# Editing a minibinder against a Halolamina pyrophosphohydrolase

A phenylalanine on the target's N-terminal β-strand was the most distinctive residue of the site, offering its backbone to a binder strand and its ring to a binder helix. The target was the pyrimidine (deoxy)nucleoside triphosphate pyrophosphohydrolase of Halolamina, and its partner was a 65-residue minibinder. All structures and outcomes described here were computed predictions, untested by experiment.

Target sequence: MSRQFAVTQKAVLFGPERRLLLLENEAGVWELPGGQLHTGEQPVPGLQRAIRETTGLDASVDGPILNSAWEIDEGGAFAAVYRARSPTEQATLAGDHVRAVWLAPDEALERDLNSTQKRAIELAGDS

Starting binder sequence: MSEEERESREFMERVNALAEAYPIDHDFLLSLGTNSTMELEVDGHRFVLAYDFENQMLDIEEVEQ

Structure prediction before any mutation:
């Protein structure tokens, strides 16, 4: 069996108050901030750019948490998920996201996230 | 659950086992390079990985021995 996976980068992004950021897209789906790299981008700078473009936040990336895959409509997604920090919670949304919320890890786990994102939140919260 | 759904779920379970066994992160994918493939094995299942860096697409194929 063979499958193609769209590779993306995601962040469990903590603010100064021990809360992490979730974004809601136009379809009403909650997800971690992030995005795909541009051609030629290095992974950490690319993740920082994606976060800045979608949220206006300047994130410090601490390191990887996990890699995981899930099914999507046509093929799969493969995510590299990182722990990151923002010096502020003052997000300015752009692109396809309509809401941003900062939640304690236990509150974030109550949202309708996929299992990969929930596991990443759990692992990042163990510090 | 249909046989097709079960086979797809089992394949995805093996892909996630592969992701846990190998550090397939951004640095790993960069090391594959354009036009290269890598063979990996987990739990007796062999996989061929190829990464399309320009389109950010990872191809994973389970191969028979």

In the starting model, binder strand 3 paired with the target strand running from M1 to V7. Helix 1 lay across target R3, F5 and N67 to E71, while helix 2 reached target P43 and F78. Each design was made from, and compared with, the best one so far, called the baseline.

## L29V/E62K

The L29V/E62K design ranked far lower than the starting binder and was discarded. Binder L29, in helix 2, had rested against target V7, and E62, in strand 3, had formed a backbone hydrogen bond with target M1. The edited binder could not be placed reliably, so neither the shorter side chain nor the reversed charge could be singled out.

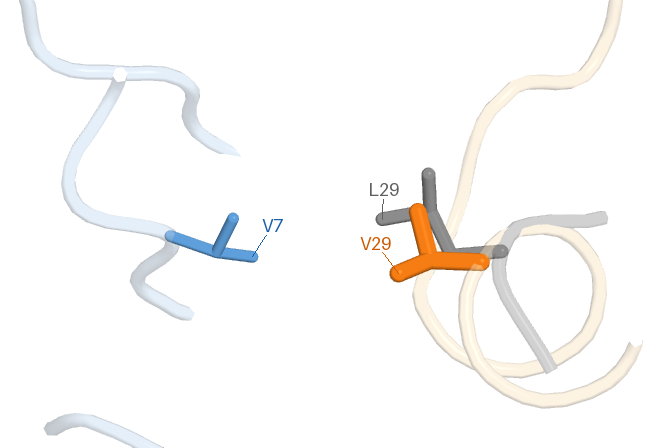
The binder edit L29V beside target V7, with the old side chain in gray, the new one in orange and the target in blue. Each close-up shows one of several predicted models, with close polar atoms joined by dashes; a bond that most other predictions lack is treated as absent in the text.

## M57V

M57V, in strand 3, left the ranking essentially unchanged and was not kept. Methionine had stretched across target Q4, F5 and A6, whereas valine met only Q4. Valine's preference for β-strands may have offset its shorter reach.

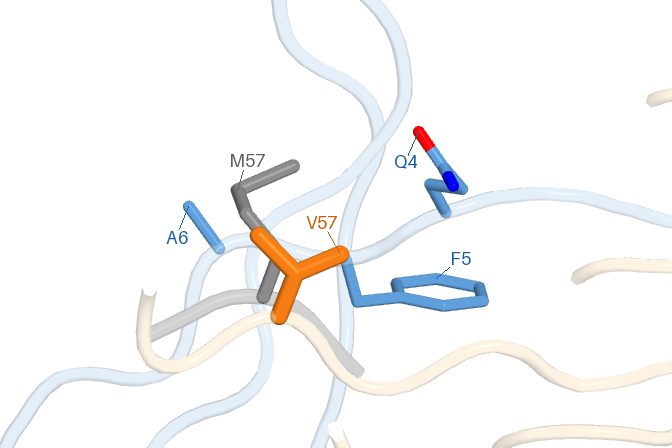
M57V in the binder, with target Q4, F5 and A6.

## P23V/D59T

With P23V/D59T the binder was more likely to bind, by the model, and both edits entered the baseline. In helix 2, P23 had only grazed target N67, while valine settled against target P64. In strand 3, threonine gave up the hydrogen bond from D59 to target Q4 and made only glancing contact.

Elsewhere, binder A19 gained a backbone hydrogen bond with target N67, and binder D25 and I60 reached target P64 and F78 respectively, although binder N16 lost its bond to target S68. Better nonpolar packing was a plausible cause of the gain, but the edits were never separated.

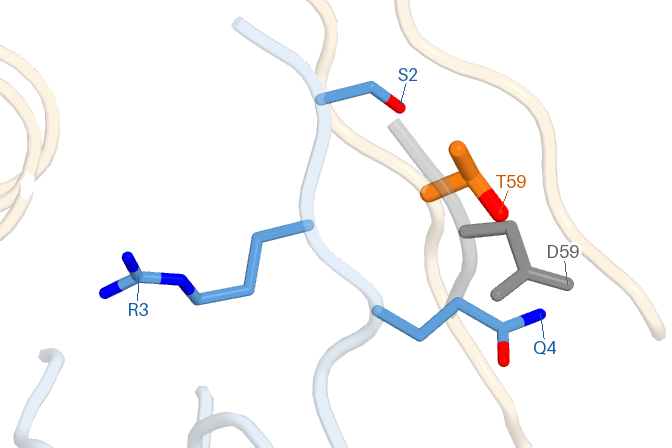
D59T in the binder, alongside target S2, R3 and Q4.

## F11P/E62K

F11P/E62K was expected to reduce affinity greatly, and the baseline stood. Binder F11, in helix 1, had covered target M1, R3 and F5, and binder E62 had paired with the M1 backbone. No dependable arrangement of the complex emerged. Proline removes the aromatic ring and tends to break helices, but E62K, which had also accompanied the earlier loss of a defined pose, may have contributed.

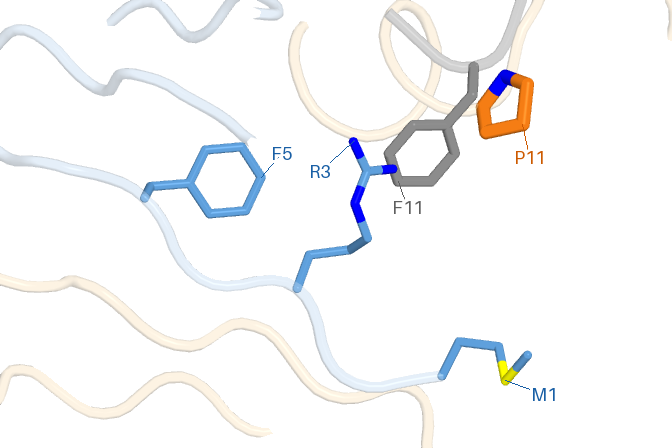
The binder's F11P edit near target M1, R3 and F5.

## E7F

E7F, in helix 1, ranked about level with the baseline and was not adopted. Glutamate had scarcely reached target M1, and phenylalanine lay against it. Extra contact with a chain terminus at the rim of the site was apparently worth little.

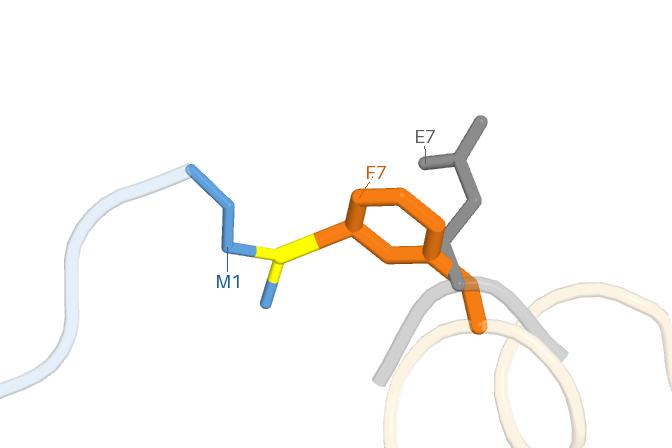
E7F in the binder, next to target M1.

## F11W/M12D

The helix 1 pair F11W/M12D ranked much lower and was rejected. Tryptophan kept contact with target M1 and R3 but lost F5. Binder M12 had nestled among target R3, F5, A69, W70 and E71; aspartate instead formed a salt bridge with R3 while sitting close to the like charge of E71. Binder N16 also lost its packing against target A69. A short, charged side chain probably suited this partly nonpolar patch poorly, though tryptophan may have shared the blame.

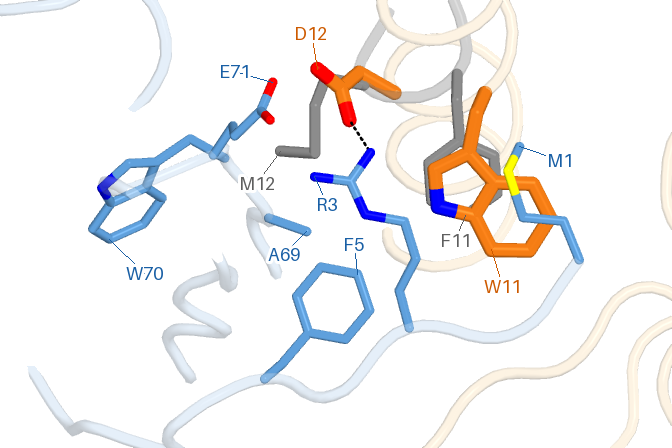
M12D and F11W in the binder, among target M1, R3, F5, A69, W70 and E71.

## D25V/H26V

By the model, D25V/H26V made binding far less likely, so neither edit was retained. In helix 2, D25 had touched target P64, and H26 had met target L37 and P43. The new complex was too uncertain for its contacts to be read. Adjacent β-branched residues may have destabilized the helix.

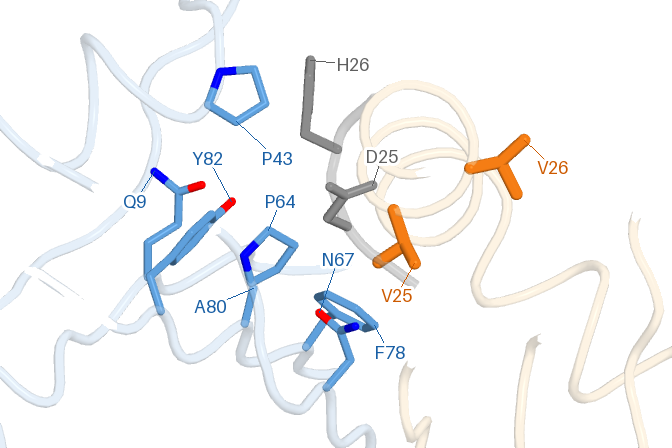
The binder edits D25V and H26V, with target residues including P43, P64, F78 and Y82.

## M57I

M57I was expected to enhance affinity greatly and joined the baseline. Like valine before it, isoleucine touched only target Q4, giving up methionine's contacts with F5 and A6, so the contacts did not explain the gain. Isoleucine may have combined strand preference with more nonpolar bulk than valine, although the two were tried on different baselines.

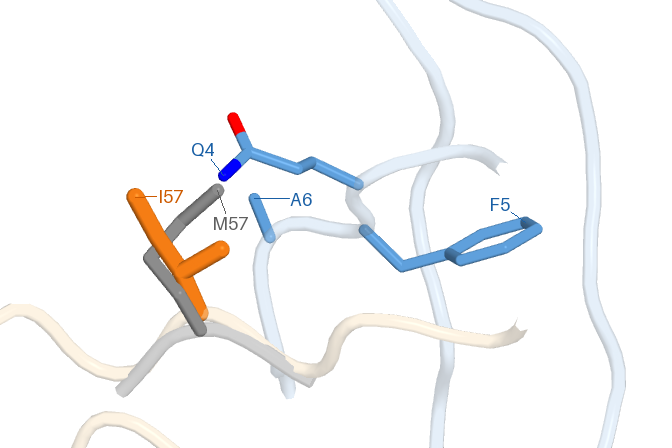
M57I in the binder, with target Q4, F5 and A6.

## N16Q/Q56V

N16Q/Q56V ranked far below the new baseline and was dropped. In helix 1, N16 had hydrogen-bonded to target T116 and the A69 backbone; glutamine kept the A69 bond but exchanged T116 for S68. In strand 3, valine preserved backbone pairing with target V7 but lost the packing and hydrogen bond that Q56 had made with target L37. The backbone bond between binder A19 and target N67 also disappeared. Either edit could have been responsible.

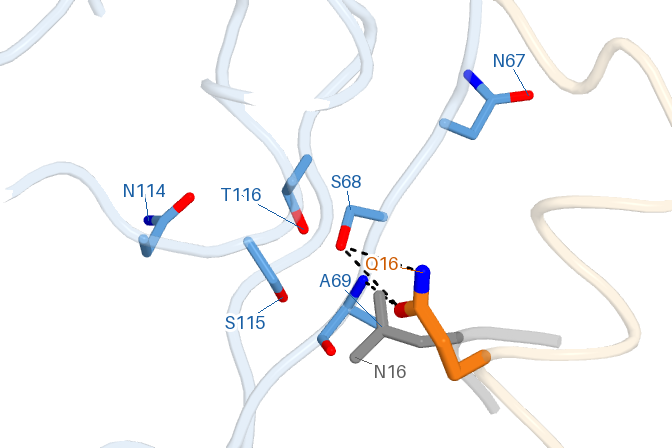
The binder's N16Q edit amid target N67 to A69 and N114 to T116.

## A50H/Q56V

A large reduction in affinity was expected from A50H/Q56V, which was set aside. Binder position 50, in strand 2, had no persistent target contact before or after. V56 stayed paired with target V7 and lay against Q36 and L37, but its side chain could not hydrogen-bond to the L37 backbone. New contacts from binder F53 and E54 to the target's T39–G40 loop apparently did not compensate, and binder N16 lost its bond to target T116.

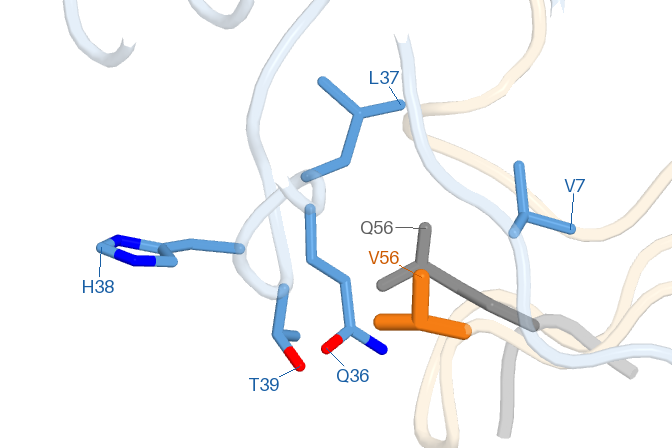
Q56V in the binder, beside target V7 and Q36 to T39.

## H26F

H26F left the binder about as likely to bind, by the model, and the baseline was unchanged. Histidine had faced target L37 and P43, whereas phenylalanine met the ring of target F78. Helix 2 seemed to shift, bringing binder V23 to target I65 and binder D27 to target P64. Meanwhile binder V15 left target F5 and F78, and binder N16 lost its T116 bond, so gains and losses may have cancelled.

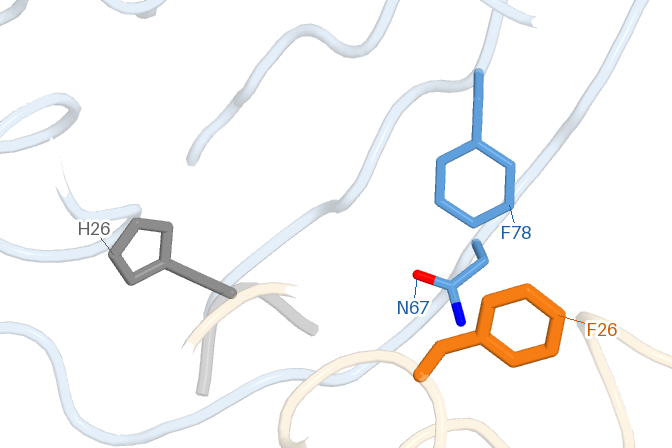
H26F near target N67 and F78, with the old binder superimposed on the new pose.

## N16Q

On its own, N16Q ranked far lower and was not carried forward. Glutamine still bonded to the backbone of target A69 and touched T116, but the hydrogen bond to T116 was gone. Binder E20 lost its salt bridge with target R119, and binder V15 parted from target F78. The extra methylene probably made the amide too long for this polar site.

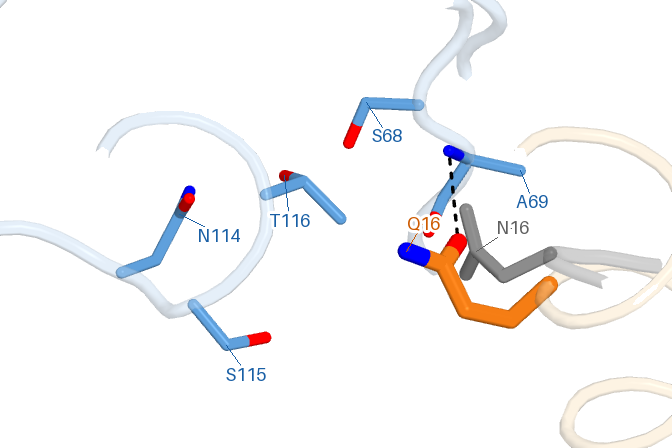
N16Q in the binder, with target S68, A69 and N114 to T116.

## Q56V

Q56V alone was expected to reduce affinity sharply, and the baseline held. Valine kept the backbone pairing with target V7 and made nonpolar contact with V7 and L37, but glutamine's hydrogen bond to the L37 backbone was lost. Although binder E54 gained a bond to target T39, helix 1 lost packing against target L66, F78 and T116. In this setting, valine's contacts seemed a poor exchange for the polar anchor.

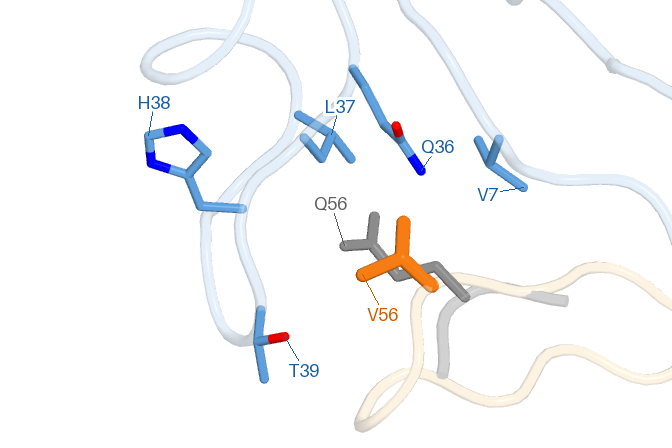
The binder's Q56V edit with target V7, Q36, L37, H38 and T39.

## F11I

The model judged F11I less likely to bind, so phenylalanine stayed. Its ring had spanned target M1 and R3, while isoleucine reached only M1, and neighbouring binder M12 also lost R3. A flat aromatic face probably fitted along the arginine better than a branched aliphatic group did.

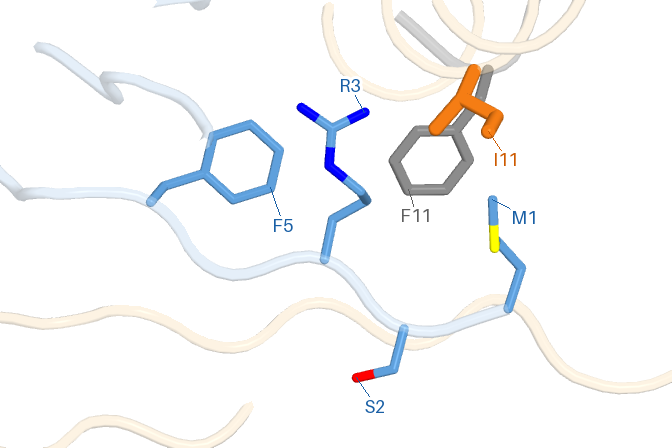
F11I in the binder, near target M1, S2, R3 and F5.

## H26F/Q56V

H26F/Q56V ranked higher and became the baseline, although one edit had been neutral alone and the other strongly unfavorable. Binder F26 again met target F78 in place of L37 and P43, with the accompanying helix contacts changing as before. Binder V56 lost the hydrogen bonds to target V7 and L37 and instead lay against V7, L37 and H38. The shift associated with F26 may have created a setting in which a compact nonpolar residue fitted at position 56.

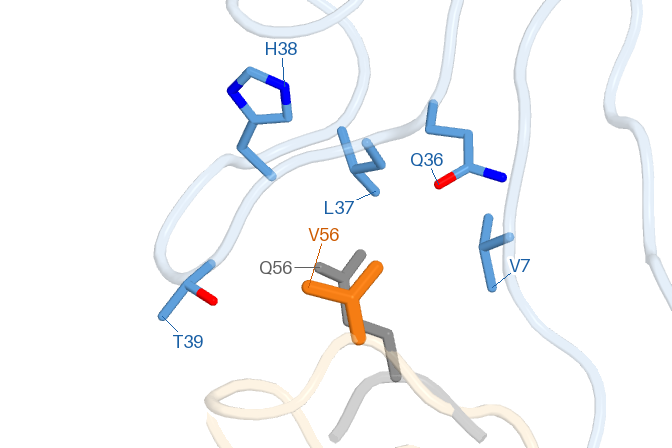
Q56V in the binder, shown with target V7 and Q36 to T39.

## A19S/E61G

A19S/E61G was much less likely to bind, by the model, and was discarded. In helix 1, serine still touched target N67 but lacked alanine's backbone hydrogen bond to it. In strand 3, E61 had rested on target S2, while glycine only brushed M1 and S2. Binder D27 and S31 also lost hydrogen bonds to target Y82 and Q42 respectively. Serine may have weakened the helix and glycine loosened the strand, but their shares were unresolved.

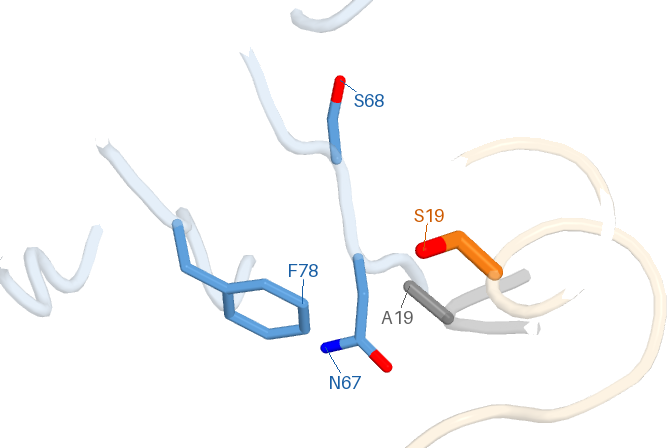
The binder's A19S edit beside target N67, S68 and F78.

## M12V/L58V

M12V/L58V was expected to reduce affinity and was not kept. In helix 1, V12 retained target F5, W70 and E71 but no longer reached R3 or A69. In strand 3, V58 kept its backbone bond with target F5 but lost F78. Both side chains were probably too short, and new contacts from binder V15 and A19 did not appear to make up the difference.

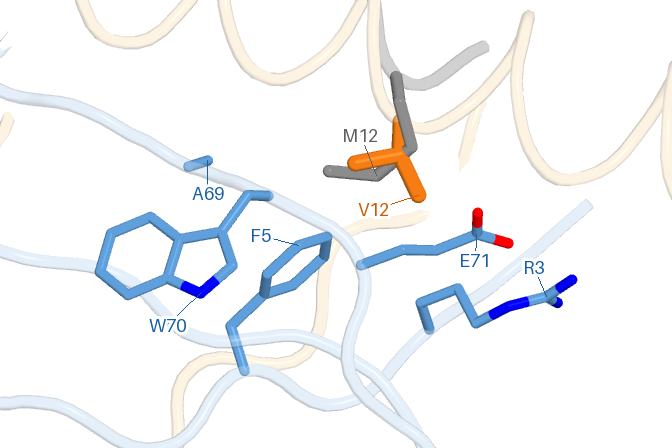
M12V in the binder, among target R3, F5, A69, W70 and E71.

## The P23V/H26F/Q56V/M57I/D59T binder

The best design overall carried P23V/H26F/Q56V/M57I/D59T. It ranked far higher than the starting binder, and its interface was predicted with confidence.

Final binder sequence: MSEEERESREFMERVNALAEAYVIDFDFLLSLGTNSTMELEVDGHRFVLAYDFENVILTIEEVEQ

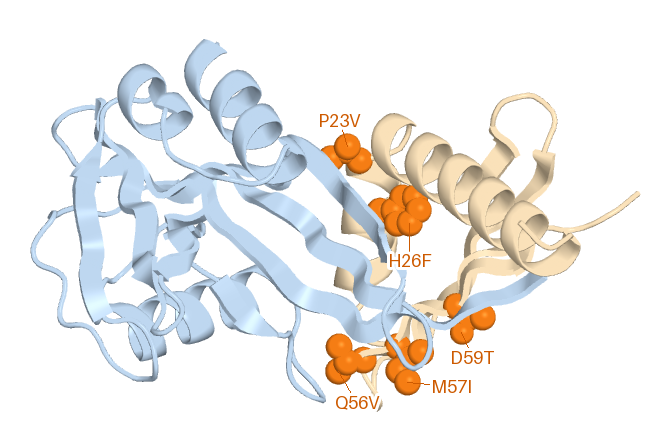
The whole final complex, with the target in pale blue, the binder in pale orange and the side chains that differ from the start as orange spheres.

The predictions favored a binder that extended the target's sheet, with the backbones of binder L58, I60 and E62 bonded to target F5, R3 and M1 respectively. Along that strand, isoleucine was preferred at position 57, and leucine at 58 supplied the reach to target F78.

In helix 1, they favored phenylalanine at 11 against target M1 and R3, a long nonpolar residue at 12 between target F5 and A69 to E71, asparagine at 16 for the A69 backbone, and alanine at 19 beside N67. In helix 2, valine at 23 covered target P64 to L66. Support for positions 12, 19, 23 and 58 came only from paired edits. Binder positions 26 and 56 were best chosen together: histidine at 26 called for glutamine at 56, whereas phenylalanine against target F78 favored valine.

The predictions disfavored lengthening binder N16, replacing F11 with isoleucine, and introducing V56 without F26. Less directly, they also argued against proline within helix 1, a negative charge near target E71, adjacent valines at 25 and 26, and glycine at 61 or lysine at 62 in the pairing strand.